Q: The target is a DUF3127 domain-containing protein: MEIIGRLSELLPEQSGQGKGGNAWRKRSFVIETLDDQYPKKVCIDAWGDRIENITSLAVGDEITVSFDIESREYNGRWYTNVKAWRIDKKQAAAAPSNPPLPGADDMPPPPEPTDDLPF

The starting minibinder is: SELEPLEFELMDLVAEEVRRQAAGRPEEEVEAVLAQFEEGAQAAYQYAEDEGLDEEEFLDNIVELIRQYLPPLDVDEDRIIRLLEEVVRRRKS

Modelled complex:
């Protein structure tokens, strides 16, 4: 699943001890959706090395987040986690490599081969 | 998962006991510390599911978070930990 929004806030990083002495790291971030009338805030978790993908961002950056979403029930309440597995910053509008021509030349470039396995 | 209801039960017990022991402190201070602990515990749960930890290994991680986050409140952490250990022990019987 994907969502597009502007980075609104980076929350403090959390860490703890892991299995076999491995540490875990998590950092949540908040995006605001690009809705015309009623933007929504969405809090999303980044884990491990993916934290570096969000610390390089600035508040106000437009990003596309690929995420997993999972809910758990406890005592009649539902708790939802949103976990990022890919974060792409919208680049400043790159001029198309070709000048505006009718048809396919207006299409965005194909993804790089190294991105053909989104994680 | 077996850890999901356990995580929630442990968090309820920690919050209840911390609030009881720290009743003389400003409520906003107590709730701020508990919120940080609970966020850490939710992260430890996600890690435990991803890594396939059992209930005792997960409890060990929660105990470490108690030792990490609760010292500002000067609560009896050993008492809290014993309550959590009893919960995990009962689930084995």

A: All structures here are computed, so every effect on binding is a prediction rather than a measurement.

Q: What is the expected outcome of the binder replacement N61L, relative to the starting design?

A: Binding is likely improved. In binder helix 3, N61 only grazes target Q17, whereas leucine packs against it. A nonpolar side chain plausibly fits better along the glutamine's methylene groups. This mutant becomes the parent sequence, the best design so far.

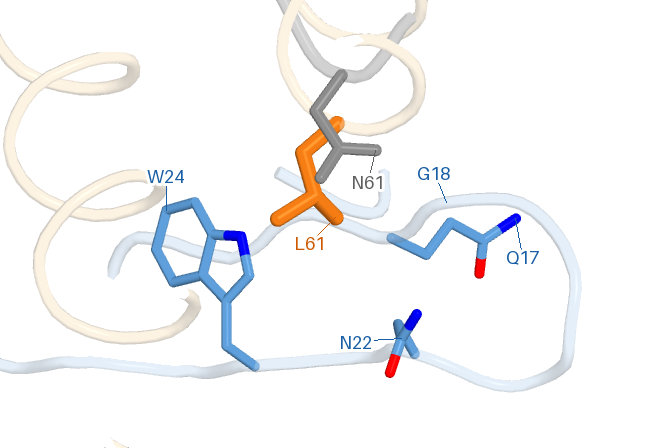
N61L near target Q17, G18, N22 and W24, with the old side chain gray, the new one orange and target residues blue. Each close-up shows one of several predicted models, with close polar atoms joined by dashes; the text follows the consensus of the predictions, so the two can differ.

Q: Is the E4Q+F8M mutant worth synthesizing for tighter binding?

A: No, it is predicted to bind far worse. In the parent sequence, both helix 1 residues rest against target R72, and F8 also meets target Y74 and Y79. The mutant cannot be placed reliably on the target. Losing a negative charge beside arginine, an aromatic ring, or both could be responsible.

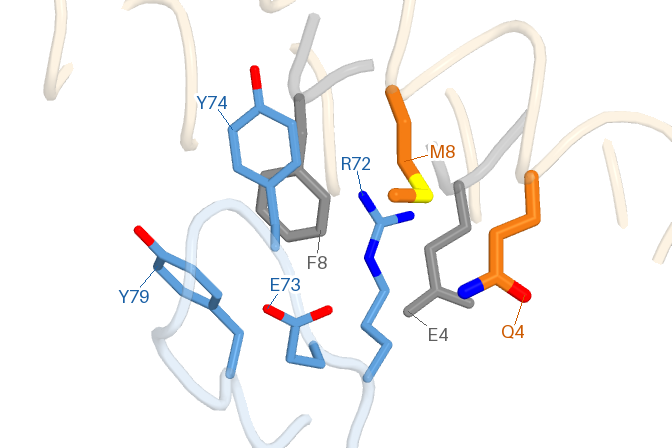
E4Q+F8M with target R72, E73, Y74 and Y79.

Q: Is F8Y harmful or helpful?

A: Very harmful, the prediction suggests. Tyrosine keeps the ring that lies against target R72, Y74 and Y79, yet no dependable binding mode emerges. Its hydroxyl may be too bulky or too polar for that site.

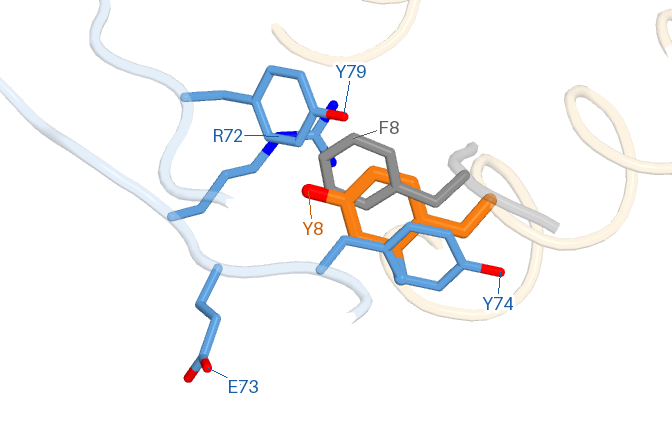
F8Y beside target R72, E73, Y74 and Y79.

Q: Should Y45F be considered a gain-of-binding mutant?

A: No, it is expected to lose a great deal of binding. Y45 in binder helix 2 leans on target R72, and without its hydroxyl the binder's placement becomes uncertain. That packing contact alone does not explain so large an effect.

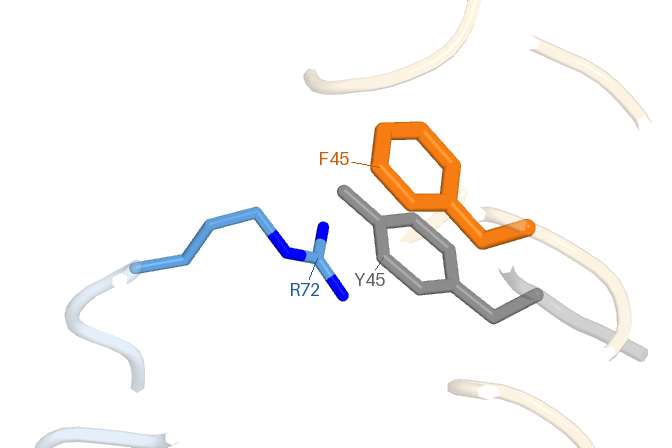
Y45F next to target R72.

Q: If we introduce Y47F, should the binder improve?

A: No, expect no meaningful change. Y47 in binder helix 2 packs against target N22, A23 and W24 and hydrogen bonds to the A23 backbone. Phenylalanine gives up that bond but keeps the packing and reaches target W47, perhaps an even trade. The parent sequence keeps Y47.

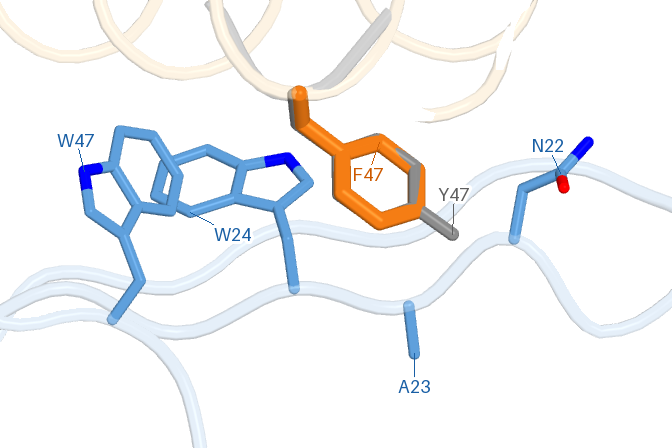
Y47F among target N22, A23, W24 and W47.

Q: Would E64D tighten or loosen the grip on the target?

A: Tighten it, according to the prediction. E64 in binder helix 3 rests on target Q17. Aspartate contacts both G16 and Q17 and hydrogen bonds to the Q17 backbone, while binder Q68 gains a bond to the backbone of target S15. The shorter side chain may let the helix settle against this strand. E64D joins the parent sequence.

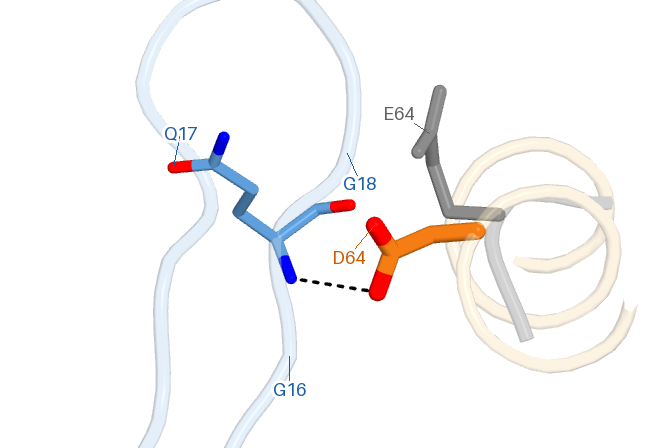
E64D alongside target G16, Q17 and G18.

Q: How is E49R expected to compare with the parent sequence?

A: It likely improves on it. E49 in binder helix 2 has no stable partner on the target, while arginine forms a salt bridge with target E70. A long, positive side chain appears to suit this acidic neighbor, and E49R is carried forward.

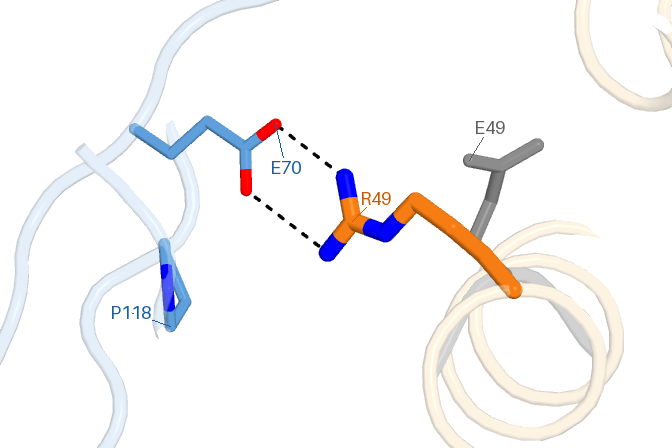
E49R with target E70 and P118.

Q: Is L53V+D60N worth making if I want tighter binding?

A: No, its computed binding is far worse. Binder loop residue L53 touches target N22, which the shorter valine no longer holds. In helix 3, D60 packs against target K19, whereas asparagine only brushes Q17 and K19. Binder Y47 also loses its N22 contact and its bond to target A23, and binder L61 leaves target Q17. New hydrogen bonds, from binder Q42 to target R72 and binder E57 to the K19 backbone, apparently cannot compensate. This mutant does not separate the two replacements.

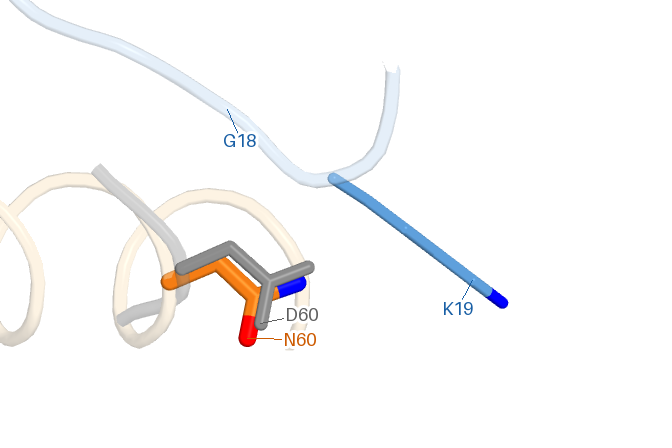
The D60N replacement near target G18 and K19.

Q: Does Q42M+A43N help or harm?

A: It is predicted to help. In binder helix 2, Q42 hardly reaches target R72 and Y79, while methionine packs against target Y74 and Y79, a natural setting for a flexible, nonpolar chain. N43 keeps alanine's contacts with target W24, K26 and W47 and adds hydrogen bonds to Q14 and K26. Binder M11 now meets target Y74 and binder E39 bonds to target Q14, although binder E4 and A44 stop packing against target R72 and W24, respectively. Both replacements enter the parent sequence, their separate contributions unknown.

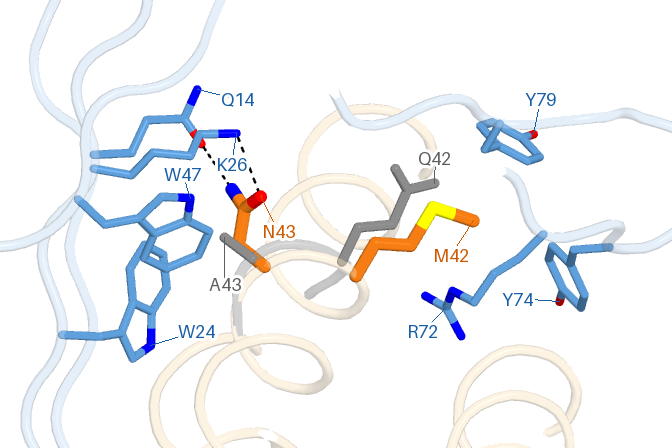
Q42M+A43N with target Q14, W24, K26, W47, R72, Y74 and Y79.

Q: Does D60N alone count as a gain-of-binding mutant?

A: No, it loses binding in the prediction. Both side chains sit against target G18 and K19, so the negative charge near lysine may matter. Elsewhere, binder E39 and N43 lose their bonds to target Q14 and binder F8 leaves target R72, despite new contacts from binder D12, E38 and M42 to target Y74 or R72.

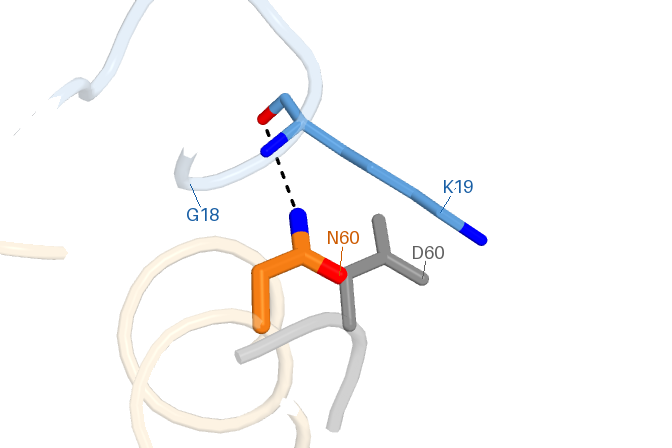
D60N beside target G18 and K19.

Q: Should we expect an improvement from D50E?

A: No, expect about the same binding. D50 in binder helix 2 forms a salt bridge with target K83, which the longer glutamate only skims. Either the retained charge suffices or the bridge contributes little. D50 stays.

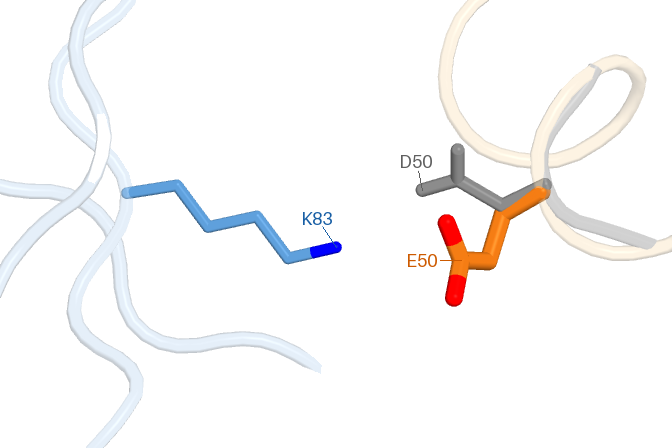
D50E next to target K83.

Q: Would F8Q make the grip tighter or looser?

A: Looser, as modeled. Binder F8 now lies against target R72 and Y74. Glutamine keeps the Y74 contact and hydrogen bonds to the backbone of target E73, but loses R72. The new bond seems a poor substitute for a flat ring against arginine.

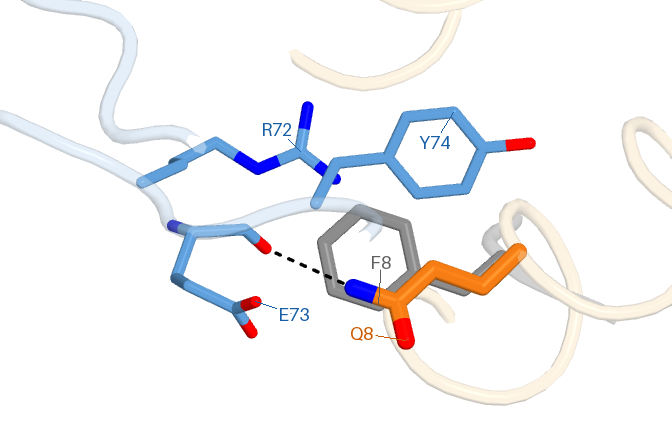
F8Q with target R72, E73 and Y74.

Q: What binding outcome is expected for E39H against the parent sequence?

A: It is likely impaired. E39 in binder helix 2 hydrogen bonds to target Q14, whereas histidine rests on target Y79. Binder N43 also loses its Q14 bond and its packing against target W24 and K26. That disruption probably outweighs the contacts binder D12, E38 and M42 gain around target R72 and Y74.

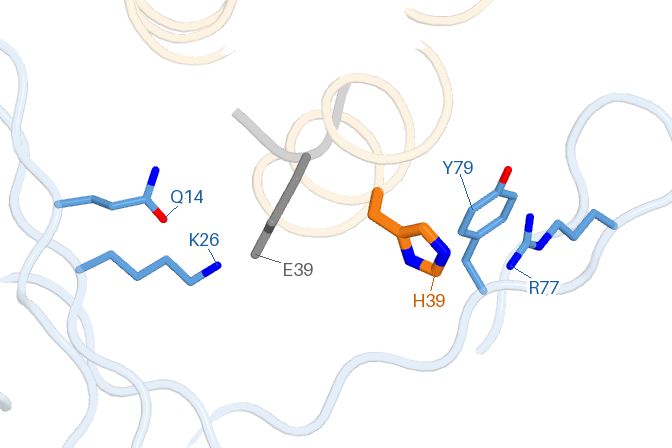
E39H among target Q14, K26, R77 and Y79.

Q: For tighter binding, is the reversion L61N worth synthesizing?

A: No, it is predicted to bind much worse. Leucine's packing against target Q17 gives way to a glancing contact with target W24. Binder E39 and N43 lose their bonds to target Q14, and N43 leaves W24, though binder E4, D12 and E38 gain contacts around target R72 and Y74. Together with N61L, this suggests that leucine helps seat the binder.

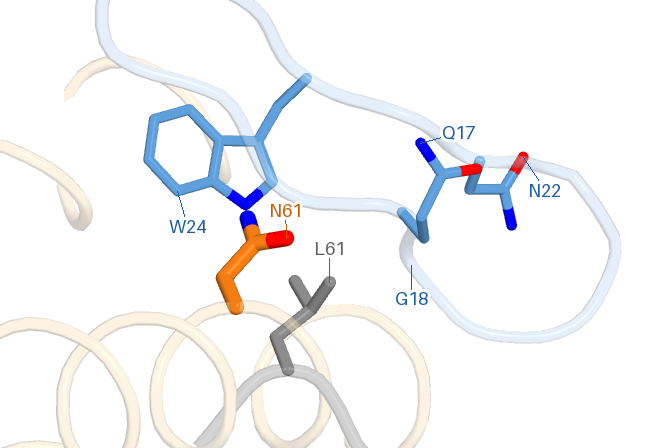
L61N near target Q17, G18, N22 and W24.

Q: Is F8V helpful or harmful?

A: Harmful, by the prediction. Valine still touches target Y74, as binder E38 now does, but misses target R72, which phenylalanine reaches. Being hydrophobic is apparently not enough here without the ring's size and shape.

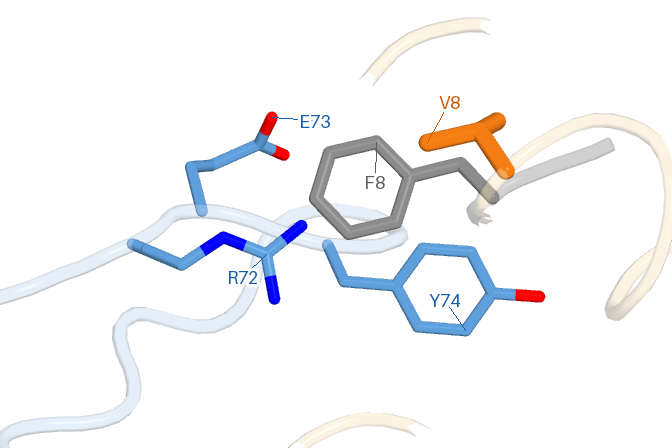
F8V beside target R72, E73 and Y74.

Q: Would you class F8M+M11I as a gain-of-binding mutant?

A: No, a large loss is predicted. Both helix 1 positions still contact target Y74, but position 8 loses target R72, and so do the salt bridges from binder E4 and E7. R72 instead hydrogen bonds to binder Q46 and lies near binder R49, where like charges may repel. Neither replacement appears alone, so neither can be singled out.

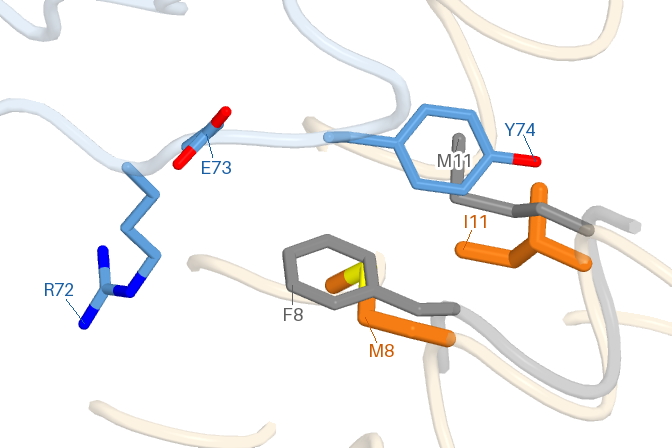
F8M+M11I with target R72, E73 and Y74.

Q: If we introduce D60Q, should binding improve?

A: No, expect a steep decline. Aspartate contacts target G18 and K19, while glutamine finds no lasting partner. Binder L53 loses target N22, and binder L61 and D64 lose their packing and backbone bond, respectively, with target Q17. Binder E4 and F8 gain packing at target R72 and E73, seemingly too little to offset this. As with D60N, the charge is gone, and the extra length may add to the cost.

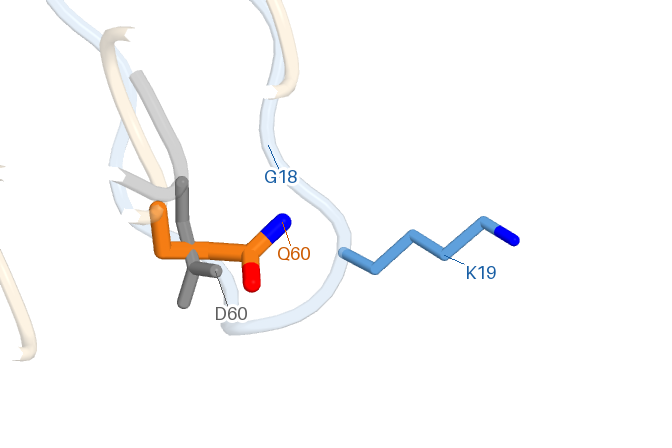
D60Q near target G18 and K19.

Q: Which design is best overall?

A: The one carrying Q42M+A43N+E49R+N61L+E64D, which is predicted to bind far better than the start and has a confidently modeled interface: SELEPLEFELMDLVAEEVRRQAAGRPEEEVEAVLAQFEEGAMNAYQYARDEGLDEEEFLDLIVDLIRQYLPPLDVDEDRIIRLLEEVVRRRKS

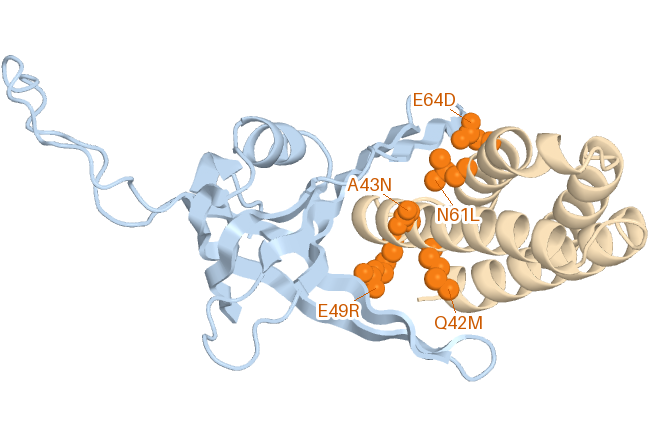
The final complex, with the target pale blue, the binder pale orange and side chains that differ from the start as orange spheres.

Q: What does this target want from a binder?

A: On binder helix 1, the predictions favor phenylalanine at position 8 against target R72 and Y74. Around it, acidic E4 and E7 pair with that arginine, while M11 and D12 engage the tyrosine.

On helix 2, they favor the combination of nonpolar M42 against target Y74 and Y79 and polar N43 bonding to target Q14 and K26. They also favor glutamate at 39 for target Q14, tyrosine at 45 against target R72 and arginine at 49 opposite target E70. Position 47 tolerates either tyrosine or phenylalanine, and position 50 either acid.

On helix 3, they favor short, acidic aspartates at 60 and 64 and leucine at 61, lying along the target strand from G16 to K19.

They disfavor tyrosine, glutamine or valine at binder position 8, histidine at 39, phenylalanine at 45, neutral amides at 60 and asparagine at 61, as well as E4Q+F8M, F8M+M11I and L53V+D60N. Even one hydroxyl added or removed can be costly in these predictions, and a new contact is best weighed against those lost elsewhere.